# Side-chain substitutions in a minibinder against orotate phosphoribosyltransferase

The target was orotate phosphoribosyltransferase from Pseudomonadota.

Target sequence: MLCAAANGGDLAICPECLKDMPWHRQSACPQCGLASSDNHICGHCLKSPPAFDSTHALFRYEYPLDAMLQHYKYRQTLNIAKTFSELMTASFPLDQPFDRIIPMPLHPKRLAERGFNQSVEIARLLSKRLRMPLDSGACTRIKFSPPQASLPLKTRIKNMRGAFHCDATLSGERVMLVDDVMTTGASLHELAATVKSAGASHVECWVVARTLPR

Starting binder sequence: MTKEEFHKLFKEYFGDRSVEDITLAELMDFFKENGIKLAELSDEELMDILYVLGPEMEMILMDLRLDEKYQ

Predicted structure:
Amino acid sequence: MLCAAANGGDLAICPECLKDMPWHRQSACPQCGLASSDNHICGHCLKSPPAFDSTHALFRYEYPLDAMLQHYKYRQTLNIAKTFSELMTASFPLDQPFDRIIPMPLHPKRLAERGFNQSVEIARLLSKRLRMPLDSGACTRIKFSPPQASLPLKTRIKNMRGAFHCDATLSGERVMLVDDVMTTGASLHELAATVKSAGASHVECWVVARTLPR
Amino acid sequence: MTKEEFHKLFKEYFGDRSVEDITLAELMDFFKENGIKLAELSDEELMDILYVLGPEMEMILMDLRLDEKYQ
Repeated sequence: MLCAAANGGDLAICPECLKDMPWHRQSACPQCGLASSDNHICGHCLKSPPAFDSTHALFRYEYPLDAMLQHYKYRQTLNIAKTFSELMTASFPLDQPFDRIIPMPLHPKRLAERGFNQSVEIARLLSKRLRMPLDSGACTRIKFSPPQASLPLKTRIKNMRGAFHCDATLSGERVMLVDDVMTTGASLHELAATVKSAGASHVECWVVARTLPR
Repeated sequence: MTKEEFHKLFKEYFGDRSVEDITLAELMDFFKENGIKLAELSDEELMDILYVLGPEMEMILMDLRLDEKYQ
């Protein structure tokens, strides 16, 4: 559980709570992070390869992490973001440096509600710890109006393929994408496709949690 | 609501129709008839629905949750 440790009253993850967290340590698909046998690429990624090359997650999206992330999304707690960035740097392989760290853009309406983008905070701390450039402005989430209600959903699905825009030229770059939760992987797939269209040669997803089928 | 419960309701309402061929209006009517309020779903419930509807629906449903017309 979250506890208000002697760190100035900010919510933090104490060592006992950290021990009981739903760590993602089972064999997993190297591309998407879903459970797999012997770390083989899962059937979904073989059939329909995602645009990102690999995914690394600290936790499964389960209790109590799900409640902690809800609290974090609305109460910007610096200690939690610092803990996640520290755990990621200690846990995830870093064979080659990244040229750029790009946090998942938050929908503009959601940003107005919260006043901050939680992925930017994690990415900023990673940038400082790893001494790799942060580019929080390279990509934006395009505001998307629903199609007419009478049209089939396939029309809207096709239109969501342009959900992100990238202003940067990323020719040959190795890019780290940062998000708090990888749910189906659809948003990270679209962001990764966008940065690869901008020229990125290698894209990895670094996330706090991966949702697994129950 | 579990993904199995949602799938059962979905199949009863739409039969063998593909998700992509359903209109937004039909989907919203289905949610309304079954007491599913998109803005009130937990992240876990949303993921269960997406497991049935398909991953392409994630960004659509998240945008609809933010749209005042579909509150």

All structures and effects on binding described here came from computational prediction rather than laboratory measurement.

## The binder's loop and middle helices

The first mutant, E20W, left predicted affinity about unchanged. Binder E20, in the loop before helix 2, formed backbone hydrogen bonds with target L153 and K154 and rested against K154. Tryptophan kept these contacts and also reached the side chains of L153 and I157. The extra nonpolar contact brought no evident benefit, so the starting design remained the template, the best design so far and the basis for the next mutant.

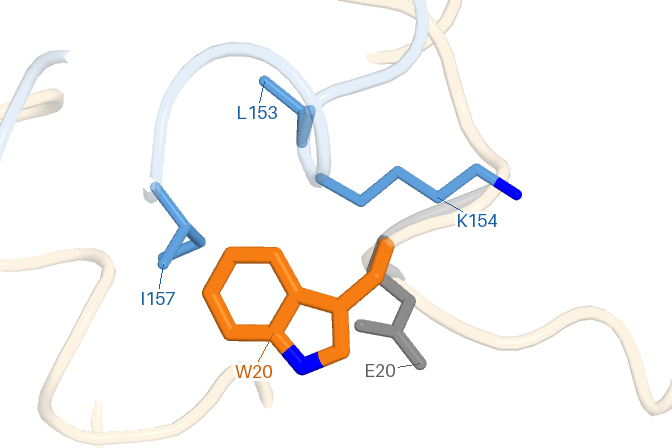
E20W beside target L153, K154 and I157, with the old side chain in gray, the new one in orange and target residues in blue. The close-ups each come from a single predicted structure, whose polar contacts are dashed; the text counts only contacts that most of the models share.

When E44D was made in helix 3, the binder was predicted to bind about equally well. Binder E44 formed a salt bridge with target R214 while lying near the like charge of target D66. Aspartate, one methylene shorter, lost the bridge and stayed near D66, which suggested that this ion pair contributed little.

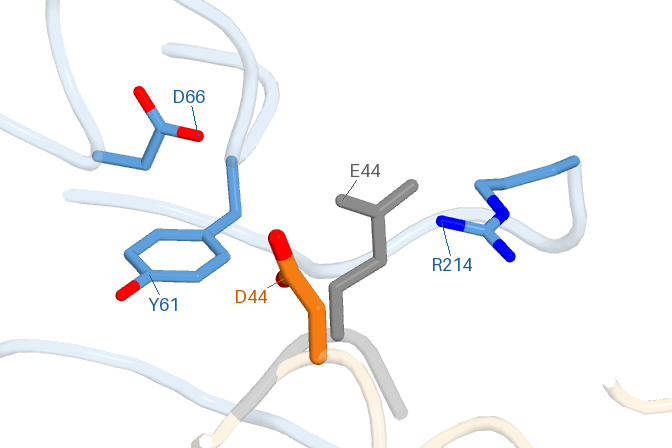
E44D with target Y61, D66 and R214.

With M47F, also in helix 3, the binder was expected to hold the target much as before. Methionine and phenylalanine both lay against target T183 and T211. This surface apparently accepted either a flexible nonpolar chain or an aromatic ring.

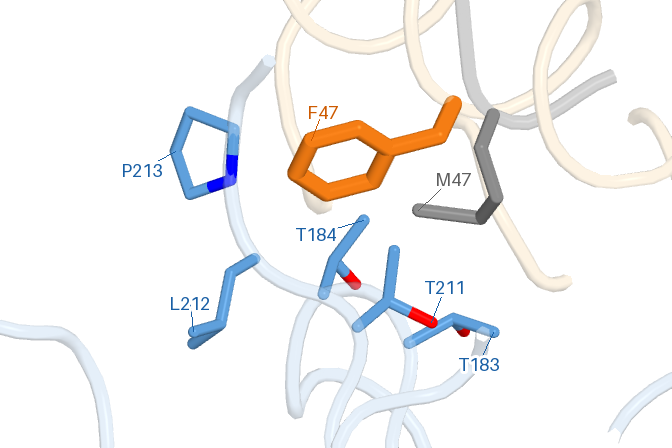
M47F with target T183, T184, T211 and P213.

Incorporating L24F in helix 2 did not appreciably alter modelled affinity. Leucine touched target A149 and L153, whereas phenylalanine touched P147 and A149 and added a backbone hydrogen bond to L151. Elsewhere, binder E44 lost its bridge to target R214. The larger group seemed merely to exchange comparable contacts, and the template was kept.

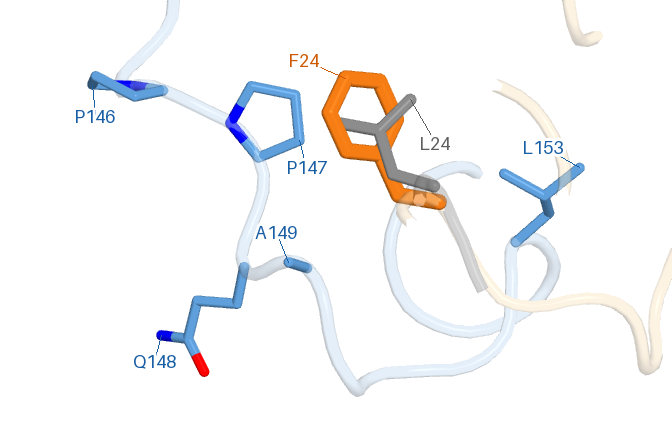
L24F with target P147, A149 and L153.

## The acidic residues of helix 4

In the case of E58R, predicted binding suffered. Binder E58 had hydrogen-bonded to target T183 and T184, including the T184 backbone, but the arginine mutant could not be placed reliably on the target. A carboxylate accepts hydrogen bonds from hydroxyls and backbone amides, and arginine, a longer, positively charged donor, probably could not fill that role.

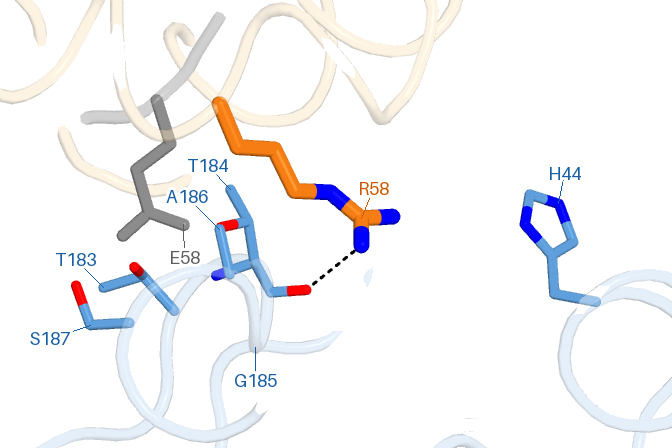
E58R with the target segment from T183 to S187.

The effect of D63S was to lower computed affinity. Binder D63 had formed salt bridges with target R141 and R156, and with serine no dependable binding arrangement emerged. A short, neutral side chain was presumably a poor partner for two arginines. Neither helix 4 substitution was retained.

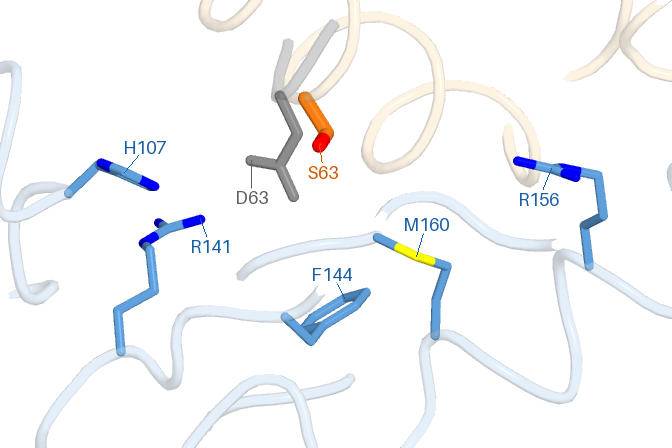
D63S with target R141, F144, R156 and M160.

## The entrance to helix 2

When T23F was introduced into the loop, the binder was expected to bind about as well as the template. Threonine contacted target S150 and L151, and phenylalanine extended this to P152. Binder L24 shifted its backbone hydrogen bond from target A149 to L151, binder L24 and L64 both met target P147, and binder D43 lost a salt bridge to target K73. The gains and losses appeared to balance.

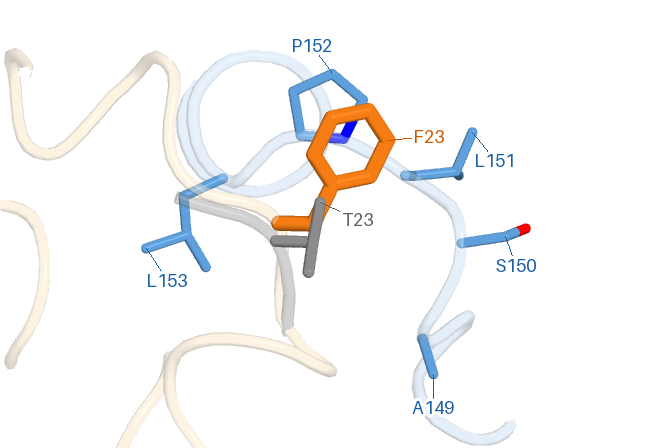
T23F with target S150, L151 and P152.

With L24E, the binder was predicted to grip the target more tightly. Glutamate gave up leucine's contact with target L153, preserved the packing and backbone hydrogen bond with A149, and formed a salt bridge with target R156. Since phenylalanine had made no difference here, the gain probably came from charge pairing rather than from filling space. This mutant became the template.

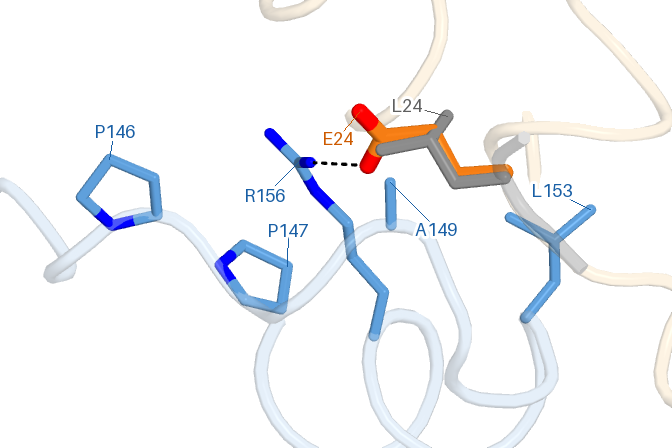
L24E with target A149, L153 and R156.

## The middle and far end of helix 4

Incorporating L66W reduced predicted affinity. In the new template, binder L66 lay against target H107 and K109 and made a backbone hydrogen bond to K109. Tryptophan touched K109 and R110 but lost both the H107 contact and the hydrogen bond. The bulky indole may have fitted this site poorly, and new contacts between binder E58 and target A186 did not compensate.

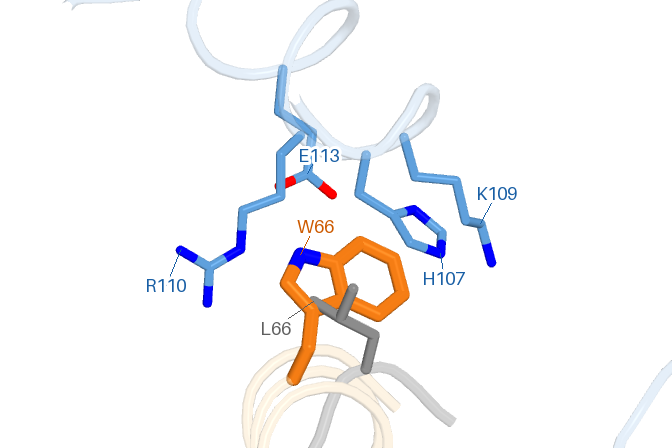
L66W with target H107, K109, R110 and E113.

As for D63Y, modelled binding weakened. Binder D63, now paired only with target R141, surrendered that salt bridge for tyrosine packing against target F144. Binder E58 again reached target A186, while binder M59 lost touch with target F164. Together with the serine mutant, this implied that position 63 needed its negative charge, for which neither a small hydroxyl group nor a ring could substitute.

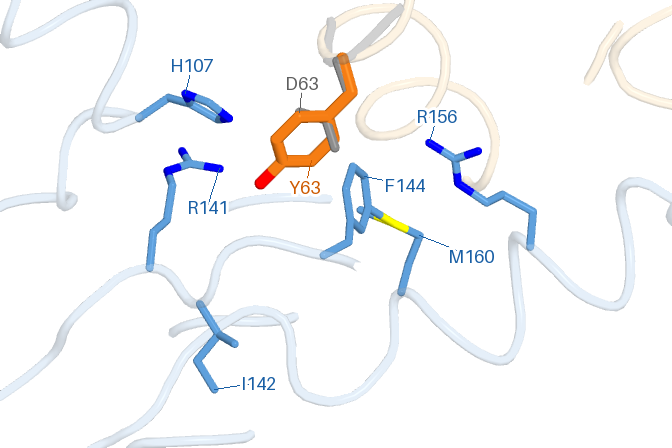
D63Y with target R141, F144 and R156.

The substitution I60K lowered predicted affinity sharply. Binder I60 had nestled among target R156, I157 and M160, and the lysine mutant yielded no trustworthy complex. Lysine would have put a charge into a largely nonpolar contact, next to an arginine of the same sign, which plausibly accounted for the size of the loss. The template still carried only L24E.

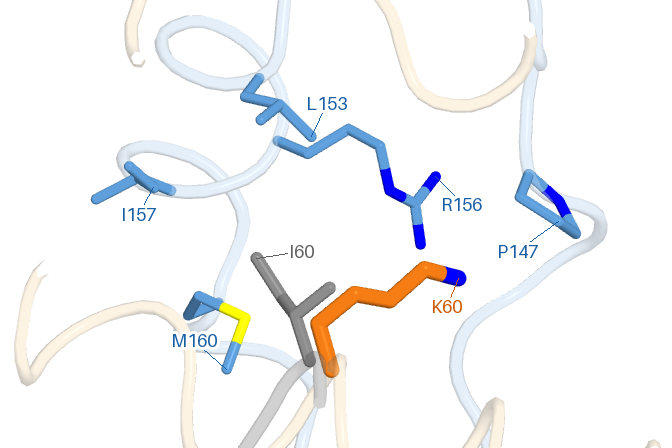
I60K with target L153, R156, I157 and M160.

## Helix 3 and the start of helix 4

When Y51F was made in helix 3, the binder was predicted to bind better. Binder Y51 had touched target P213 in the starting design but made no consistent target contact in the template. Phenylalanine settled against P213. Aromatic rings pack well against proline, and removing the hydroxyl may have eased that approach. Y51F joined L24E in the template.

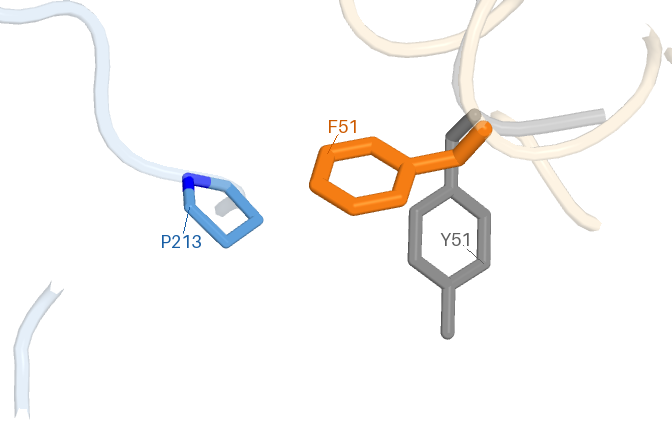
Y51F with target P213.

With M59E in helix 4, the binder was expected to bind far less tightly. Binder M59 had fitted against target R141, M160, F164 and S187, whereas the mutant had no well-defined position on the target. Glutamate is costly to strip of water, and it probably could not replace methionine beside M160 and F164, despite the nearby arginine. Methionine was kept.

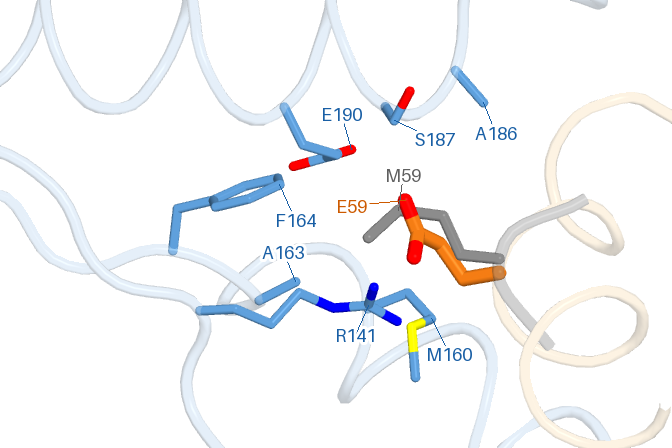
M59E, laid onto the earlier design's pose, with target R141, M160, F164 and S187.

Incorporating D43Q in helix 3 boosted computed affinity. Aspartate had touched and hydrogen-bonded to target Y61. Glutamine still lay against Y61 but made its hydrogen bonds to target T183 and T211. Binder M47 also gained contact with target P213, and binder E58 with T183. The longer amide, able to both donate and accept hydrogen bonds, seemed well suited to linking the two threonines. D43Q was added to the template.

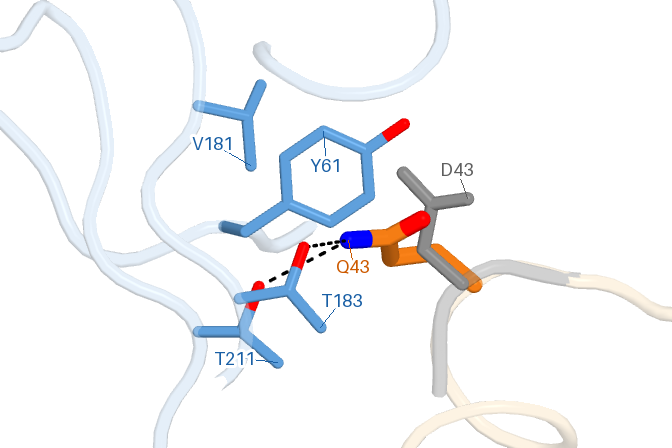
D43Q with target Y61, V181, T183 and T211.

In the case of E58K, predicted binding suffered severely. In the template, binder E58 lay against target T183 and T184 and hydrogen-bonded to both. The lysine mutant, like the arginine mutant, could not be positioned with confidence. Both results pointed to a site that favored a hydrogen-bond acceptor over a cation, and glutamate stayed.

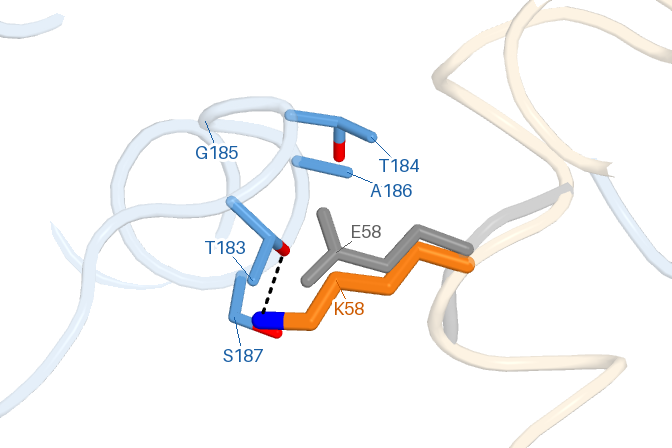
E58K with target T183, T184, G185, A186 and S187.

Tried again on the current template, M59E greatly lowered modelled affinity. Methionine's packing against target M160, F164 and S187 gave way to salt bridges with target R110 and R141, and the binder shifted. Binder K3, E44 and M47 picked up contacts with target Q70, Y74 and K73, respectively. However, binder E24 lost its backbone hydrogen bond to target A149, and binder Q43 lost its contacts with target Y61 and T183. The new ion pairs apparently could not repay the lost nonpolar packing and the wider disruption, and the mutant was set aside.

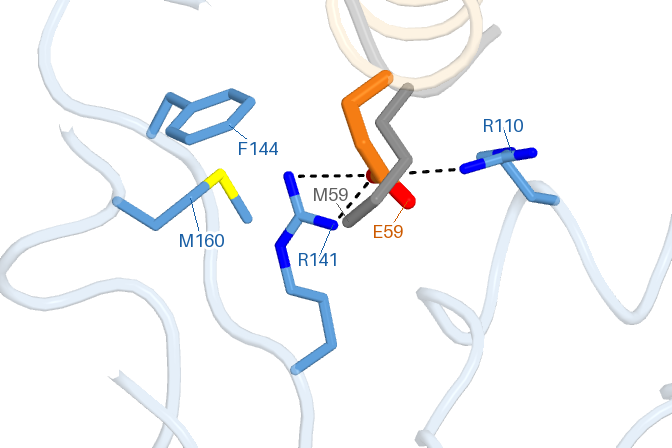
M59E, with the old binder laid onto the new pose, beside target R110, R141, F144 and M160.

When P55L was made at the start of helix 4, the binder was predicted to bind far worse. Proline and leucine both touched target T184, and the only gain elsewhere was a contact between binder F51 and target P213, so the contacts did not explain the loss. Proline often suits the first turn of a helix, and its rigidity may have mattered here. The substitution was not retained.

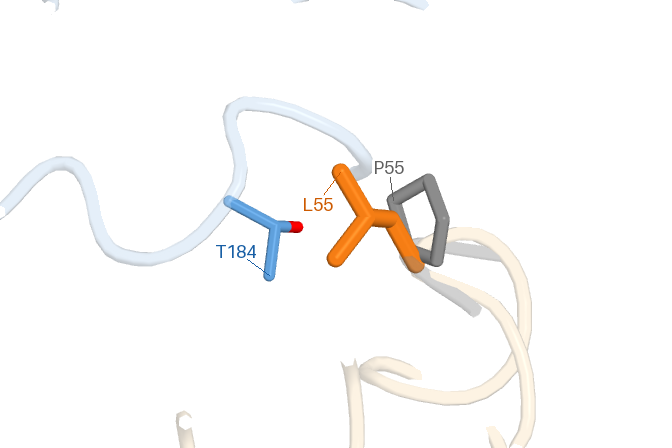
P55L with target T184.

## The interface as a whole

The best design carried L24E, D43Q and Y51F. It was predicted to bind far better than the starting design, and its interface was modelled with confidence.

Final binder sequence: MTKEEFHKLFKEYFGDRSVEDITEAELMDFFKENGIKLAELSQEELMDILFVLGPEMEMILMDLRLDEKYQ

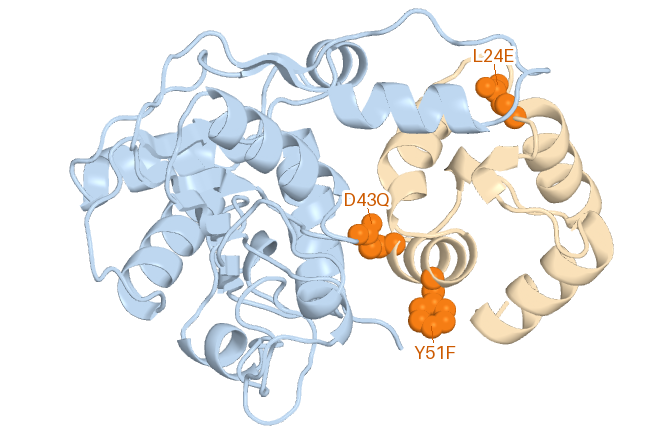
The whole final complex, with the target in pale blue, the binder in pale orange and the side chains that differ from the start as orange spheres.

The predictions favored a binder anchored by helix 4. They called for nonpolar side chains at binder positions 59 and 60, against target I157, M160 and F164, flanked by glutamate at 58 for target T183 and T184 and aspartate at 63 for target R141. Proline was preferred to leucine at binder position 55, and leucine to tryptophan at 66.

Around this core, they favored glutamate at binder position 24 to pair with target R156, and glutamine at 43 to link target T183 and T211. Phenylalanine was preferred to tyrosine at 51, although its contact with target P213 did not persist in the final design, leaving the reason uncertain. Binder positions 20 to 25 supplied backbone hydrogen bonds to target A149, L153 and K154. Aromatic side chains at binder positions 20, 23, 24 and 47 offered no predicted advantage, nor did a shorter acid at 44. The substitutions to avoid, by these predictions, were those that put a charge at 59 or 60, reversed the charge at 58, removed it at 63, or introduced a bulkier side chain at 55 or 66.